Student: The target is a DUF6795 domain-containing protein from Gammaproteobacteria.

Target sequence: MFGLFKTYDVHMCSEVKGVLTLDGSPLGGIVVNRYLKFAYKLEKEDQTITNQDGSFYLPEVKIQSKIPGDMFSQESTFQLITVNYSDKSYELWRSKFPGLVELSEYKKKLSCLNGDLSSEKVNFAFQNDTDENLEFSASSICRWENDFEVYQINDDTDYFKDL

Starting minibinder: QDPYAGLSPAERALAQAREALDALRNGDPADYAARTGEPIDNPDQLRFYIKQLLDQYKYYKSQ

Predicted starting complex, target first:
Amino acid sequence: MFGLFKTYDVHMCSEVKGVLTLDGSPLGGIVVNRYLKFAYKLEKEDQTITNQDGSFYLPEVKIQSKIPGDMFSQESTFQLITVNYSDKSYELWRSKFPGLVELSEYKKKLSCLNGDLSSEKVNFAFQNDTDENLEFSASSICRWENDFEVYQINDDTDYFKDL
Amino acid sequence: QDPYAGLSPAERALAQAREALDALRNGDPADYAARTGEPIDNPDQLRFYIKQLLDQYKYYKSQ
Repeated sequence: MFGLFKTYDVHMCSEVKGVLTLDGSPLGGIVVNRYLKFAYKLEKEDQTITNQDGSFYLPEVKIQSKIPGDMFSQESTFQLITVNYSDKSYELWRSKFPGLVELSEYKKKLSCLNGDLSSEKVNFAFQNDTDENLEFSASSICRWENDFEVYQINDDTDYFKDL
Repeated sequence: QDPYAGLSPAERALAQAREALDALRNGDPADYAARTGEPIDNPDQLRFYIKQLLDQYKYYKSQ
């Protein structure tokens, strides 16, 4: 019986390393929340607290799934990392992660998740490491020195004309 | 219920993008969010969501 069913390893989110600041000053003792949802069925939540220097860490999240249909029809994870400070919610990371296996592109961004609460939230693209015609997107108050293409989609353009 | 049952990941991403775009142009984004369970609070997030679905479509096709 046990040899007849199969489970799949699902990578939901890479480890997170970052620093939280306000106007350049470290914010210690602040709760950083992570919410993950794979295939609209499997949810995970965890949190950490920033150190005195503002630094924080969240481990990689992997799960086991018995839902093979999710490999073919719902193969993505919604990722949301937030901070609540002074009765306001700040998005350090909002994205959808494709597939079941950790991607270096996401790992690189999440290993340097540095946010200042005075910064505005932007939408940005980052590149696929092996195919220059592919990109990924996220929304964040965080900033990166490289591979960080800020953009805006508005009603004045037929941005989705090829749909 | 899964209205995209039987579609490949690429086909699902594209179908979802078209449905979301229809909701943006001809429908109600709030109704779309409630019906689908997607965490979309406003039209700007819906536009961003459609972009992500197109990114996923291209990604899955390249696999």

All structures and outcomes here are computed rather than measured, so any effect on binding is a prediction.

What happens if binder aspartate 2 goes to histidine and leucine 21 to valine?

Tutor: The modelled interface is essentially unchanged, so the starting design remains the current lead. In the opening loop, His2 loses the aspartate's hydrogen bond to target Gln74. On helix 1, the shorter Val21 still touches target Leu163 but no longer reaches Phe160. Neither lost contact seems essential.

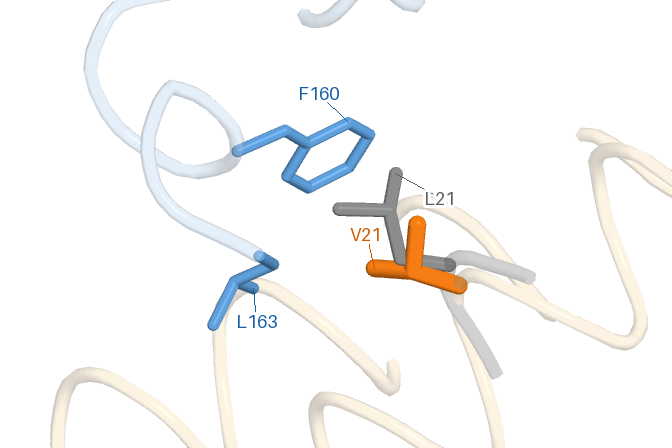
Leucine 21 to valine near target Phe160 and Leu163, with the old side chain gray, the new one orange and target residues blue. Only one of the repeated predictions is pictured each time, with dashes for its possible hydrogen bonds; the text counts only contacts that most of the models share.

Student: And leucine 21 to tyrosine?

Tutor: Again the modelled interface holds level, and the mutation is set aside. The ring keeps target Phe160 and trades Leu163 for Tyr159, perhaps one hydrophobic contact standing in for another.

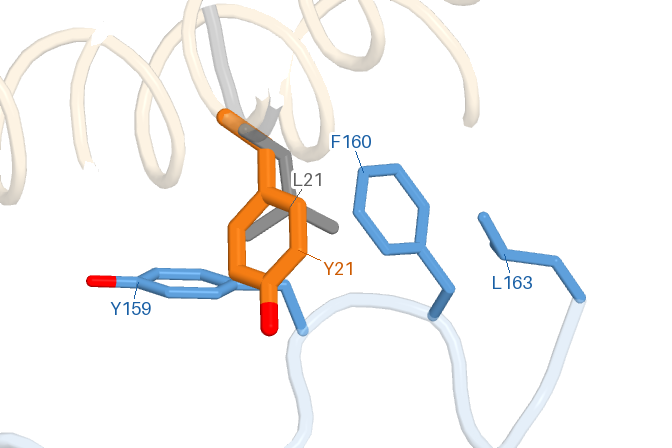
Leucine 21 to tyrosine, with target Tyr159, Phe160 and Leu163.

Student: What about serine 8 to proline?

Tutor: It makes no real difference to the modelled interface, so serine stays. This loop residue only grazes target Phe72, and proline finds no lasting partner, so little seems to be at stake.

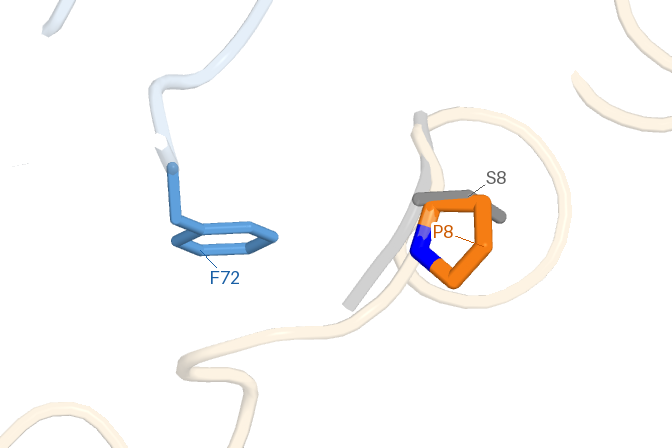
Serine 8 to proline, with target Phe72.

Student: How does glutamine 16 to tryptophan fare?

Tutor: The modelled interface is about the same, and the current lead stands. Gln16, on helix 1, has no stable contact with the target, whereas the large indole reaches target Tyr40. A new contact need not bring a gain.

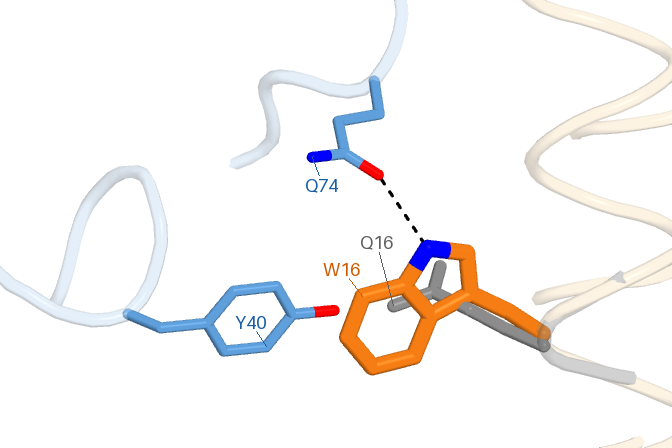
Glutamine 16 to tryptophan, with target Tyr40 and Gln74.

Student: What does arginine 47 to aspartate do?

Tutor: The modelled interface deteriorates, so arginine is retained. From helix 3, Arg47 forms a salt bridge with target Asp155 and a hydrogen bond to the backbone of Ile153. Aspartate gives up both and puts a negative charge beside Asp155. That repulsion probably outweighs its new hydrogen bonding to target Tyr159.

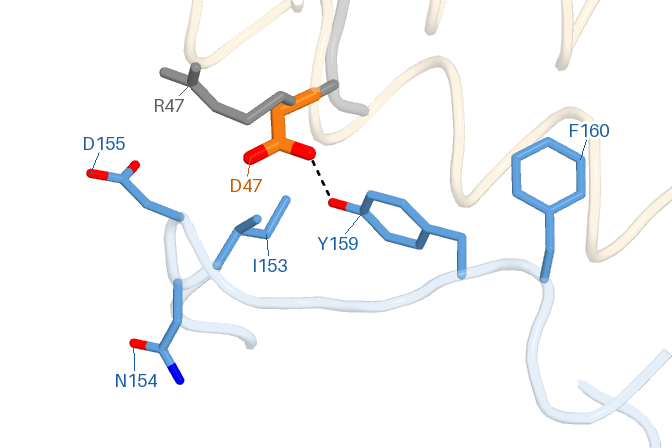
Arginine 47 to aspartate, with target Ile153, Asp155 and Tyr159.

Student: And lysine 51 to arginine?

Tutor: This improves the modelled interface, and the variant becomes the current lead. Arg51, on helix 3, keeps the salt bridge to target Glu135 and the contact with Tyr151, but loses lysine's hydrogen bond to Ser137 and its packing against Ile153 and Tyr159. Meanwhile, binder helix 1 shifts its contacts from target Leu163 toward Phe160. These changes offer no clear explanation for the gain.

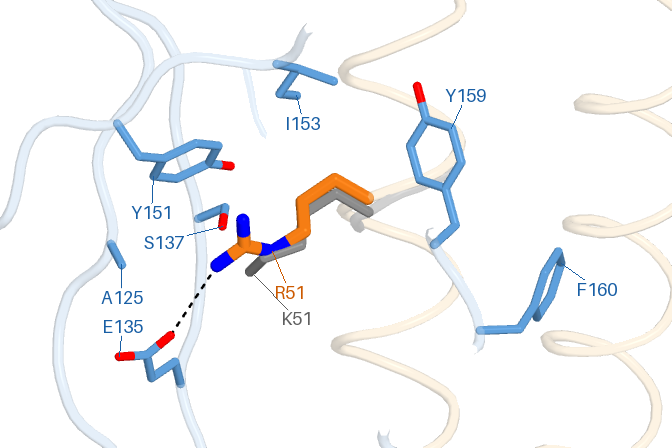
Lysine 51 to arginine, with target Glu135, Ser137 and Tyr151.

Student: What comes of proline 39 to glutamine together with tyrosine 59 to phenylalanine?

Tutor: With that pair the modelled interface deteriorates, and neither is kept. In the loop before helix 3, Gln39 preserves proline's contact with target Phe78 and its backbone hydrogen bond to Arg94, and adds Tyr35. On helix 3, Phe59 still meets target Pro98 and Phe136, and adds Leu103. Helix 1 slips back toward target Leu163. Losing proline's rigidity or tyrosine's hydroxyl could matter, but the effects cannot be separated.

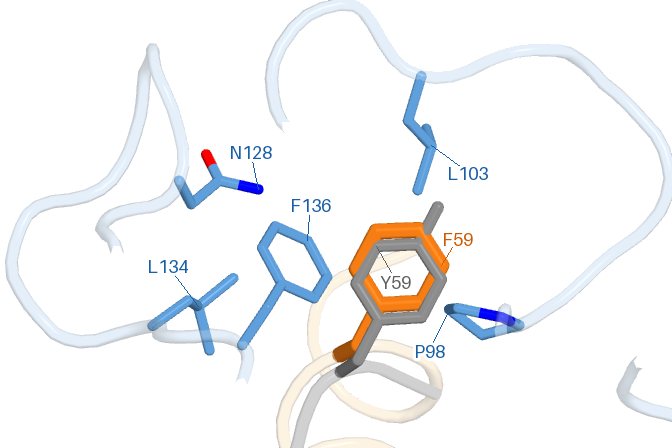
Tyrosine 59 to phenylalanine, with target Pro98, Leu103 and Phe136.

Student: Suppose leucine 21 goes to alanine?

Tutor: The modelled interface hardly moves, and leucine stays. In the current lead it lies against target Tyr159 and Phe160, while alanine reaches only Phe160. Binder Arg25 also loses hydrogen bonds to the target backbone. With alanine, valine and tyrosine all tolerated, size seems unimportant here.

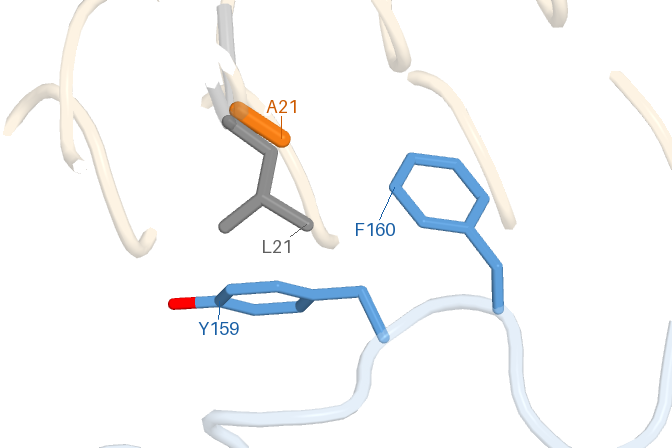
Leucine 21 to alanine, with target Tyr159 and Phe160.

Student: What about arginine 51 to tryptophan?

Tutor: That leaves the modelled interface about level, so Arg51 remains. Tryptophan forfeits the salt bridge to target Glu135, but hydrogen bonds to Tyr151 and spreads over Ile153, Thr157 and Tyr159. The broader packing may make up for the missing charge.

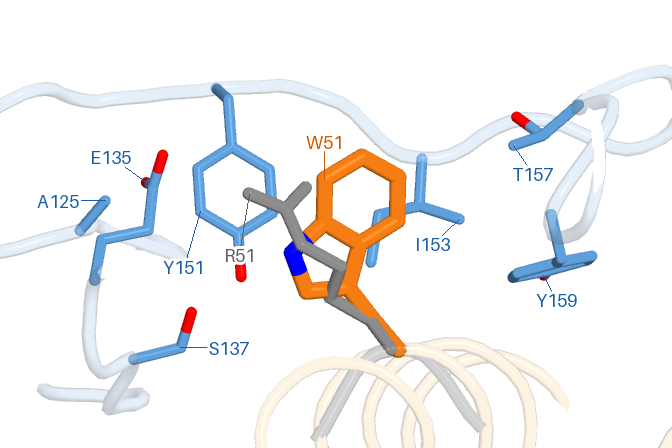
Arginine 51 to tryptophan, with target Glu135, Tyr151, Ile153 and Tyr159.

Student: And phenylalanine 48 to leucine with glutamine 56 to methionine?

Tutor: The modelled interface improves, and both mutations enter the current lead. Both sit on helix 3. The smaller Leu48 stays against target Arg94, Ala138 and Ser139, letting go of Asn123 and Ser137. Where Gln56 only brushed the target, Met56 settles onto Ser76 and Pro98. A flexible, nonpolar chain plausibly suits the proline ring, though either mutation could be responsible.

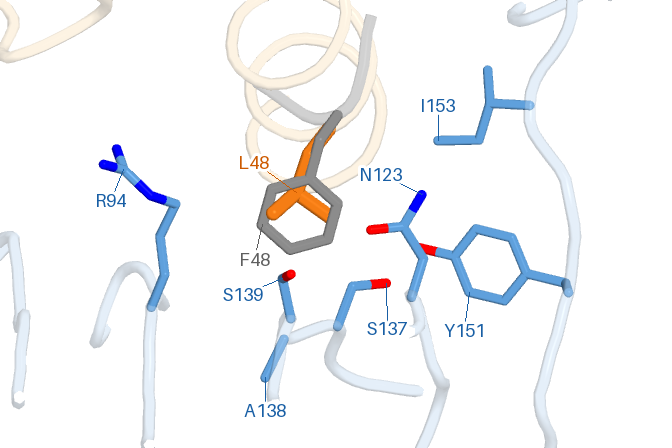
Phenylalanine 48 to leucine, with target Arg94, Asn123, Ala138 and Ser139.

Student: What if arginine 51 now returns to lysine?

Tutor: No appreciable change appears in the modelled interface, so arginine is carried on. Lysine keeps the salt bridge to target Glu135 and recovers its contacts with Ser137, Ile153 and Tyr159, while helix 1 moves back toward Leu163. Arginine's earlier advantage may therefore depend on the surrounding sequence.

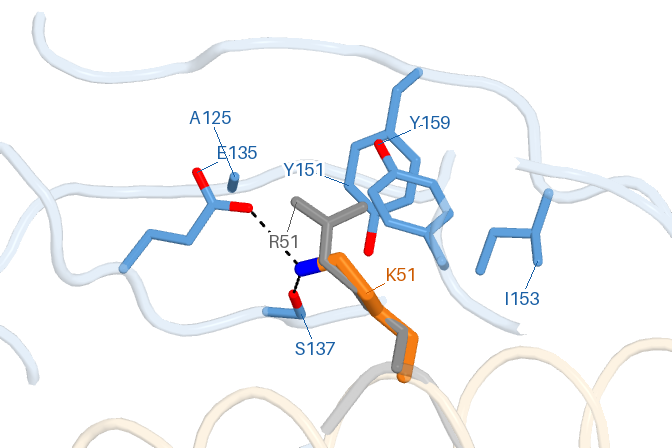
Arginine 51 to lysine, with target Glu135, Ser137, Ile153 and Tyr159.

Student: How about aspartate 55 to glutamate?

Tutor: Here the modelled interface improves, making this variant the current lead. On helix 3, both acids hydrogen bond to the side chain and backbone of target Ser137, and both lie near the like charge of Glu135. Glutamate also packs against Ser137, and its extra methylene may allow a more comfortable bonding geometry. Elsewhere, binder Tyr49 gains a hydrogen bond to target Tyr40, and binder Arg51 gains one to target Tyr151.

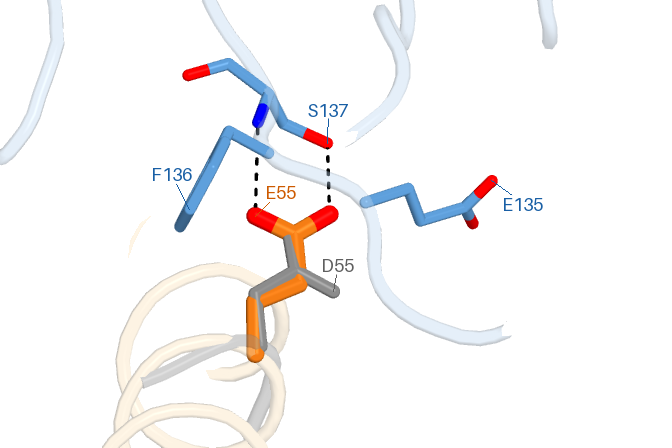
Aspartate 55 to glutamate, with target Glu135, Phe136 and Ser137.

Student: What does leucine 48 to histidine do?

Tutor: The modelled interface deteriorates sharply, and leucine is kept. Histidine leaves target Arg94, touches Asn123 and Ala138, and hydrogen bonds to Tyr151, while binder Arg51 loses its own bond to that tyrosine. Since the larger phenylalanine was accommodated earlier, polarity is a likelier problem than bulk.

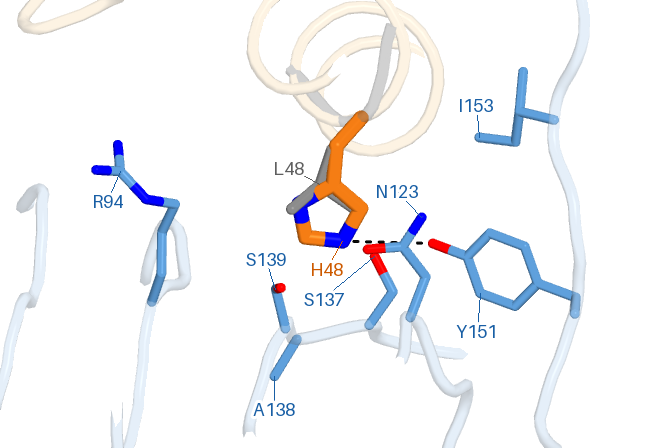
Leucine 48 to histidine, with target Arg94, Asn123, Ala138 and Tyr151.

Student: And arginine 47 to tryptophan plus glutamate 55 to histidine?

Tutor: Together they make the modelled interface deteriorate markedly, so both are dropped. Trp47 still touches target Ile153 but cannot form the salt bridge with Asp155. His55 replaces the like-charge pairing with a hydrogen bond to target Glu135, yet loses its hold on Ser137 and Phe136. Either loss could account for the decline.

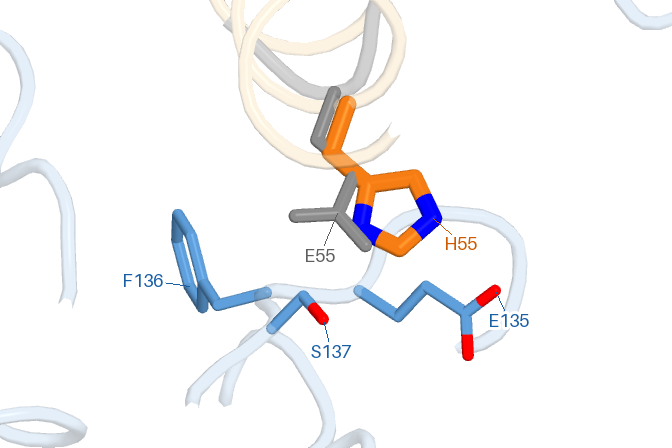
Glutamate 55 to histidine, with target Glu135, Phe136 and Ser137.

Student: What happens with glutamate 38 to lysine?

Tutor: There is a large deterioration in the modelled interface, and Glu38 stays. This loop residue forms a salt bridge with target Lys96 and rests against Tyr40. Lysine loses both and brings a positive charge close to target Lys37, so attraction probably gives way to repulsion.

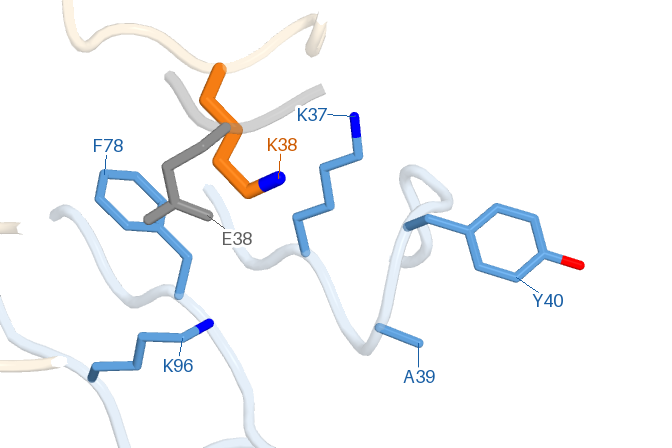
Glutamate 38 to lysine, with target Lys37, Tyr40 and Lys96.

Student: What about methionine 56 to tryptophan?

Tutor: The modelled interface deteriorates severely, so methionine remains. Tryptophan touches the same target residues, Ser76, Lys96 and Pro98, but nearby binder Tyr59 loses contact with target Pro98 and Leu103. The rigid indole may be too bulky, disturbing the packing around it.

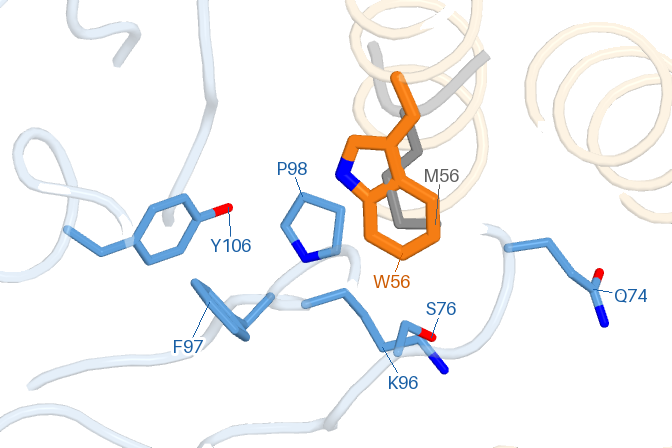
Methionine 56 to tryptophan, with target Ser76, Lys96 and Pro98.

Student: And glutamate 38 to tyrosine with glutamine 52 to proline?

Tutor: This variant's modelled interface deteriorates greatly, and the current lead is unchanged. Tyr38 touches target Lys96 without the salt bridge. Gln52, on helix 3, lay against target Ser95 and Lys96 and hydrogen bonded to the Ser137 backbone, whereas proline makes no persistent contact. Lacking a backbone NH, it may also distort the helix. How much each mutation costs is unknown.

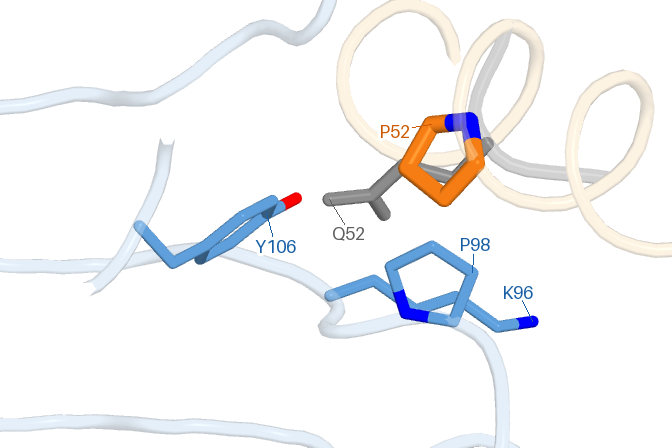
Glutamine 52 to proline, with the old binder laid onto the new pose beside target Lys96, Pro98 and Tyr106.

Student: Which design comes out best overall?

Tutor: The one combining phenylalanine 48 to leucine, lysine 51 to arginine, aspartate 55 to glutamate and glutamine 56 to methionine. Its modelled interface is greatly improved over the start and is predicted with confidence.

Final sequence: QDPYAGLSPAERALAQAREALDALRNGDPADYAARTGEPIDNPDQLRLYIRQLLEMYKYYKSQ

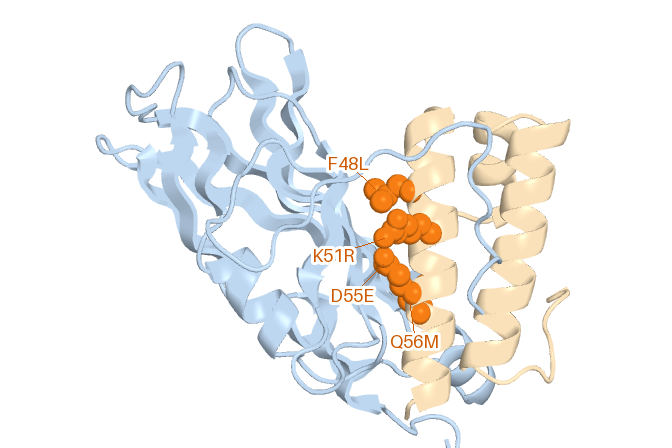
The whole final complex, with the target pale blue, the binder pale orange and side chains that differ from the start as orange spheres.

Student: So what does this target want from a binder?

Tutor: The predictions favor an interface carried by helix 3 and the loop before it, with matched charges: an acid at binder position 38 for target Lys96, and arginine at 47 for target Asp155. At 55 they prefer glutamate to aspartate, bonding to target Ser137 despite the nearby Glu135. Binder Gln52 bonds to that serine too, though it was never changed alone. Position 51 accepts a long basic side chain for target Glu135, or tryptophan against Tyr151.

They also favor moderately sized nonpolar side chains at 48 and 56, with leucine and methionine helping as a pair. Binder Pro39 and Tyr59 are best left in place, since changing both together hurts. Positions 2, 8, 16 and 21 tolerate the mutations tried.

The predictions argue against reversing the charge at 38 or 47, histidine at 48, tryptophan at 56 and, less certainly, proline at 52 or giving up the hydrogen bonds from position 55 to target Ser137.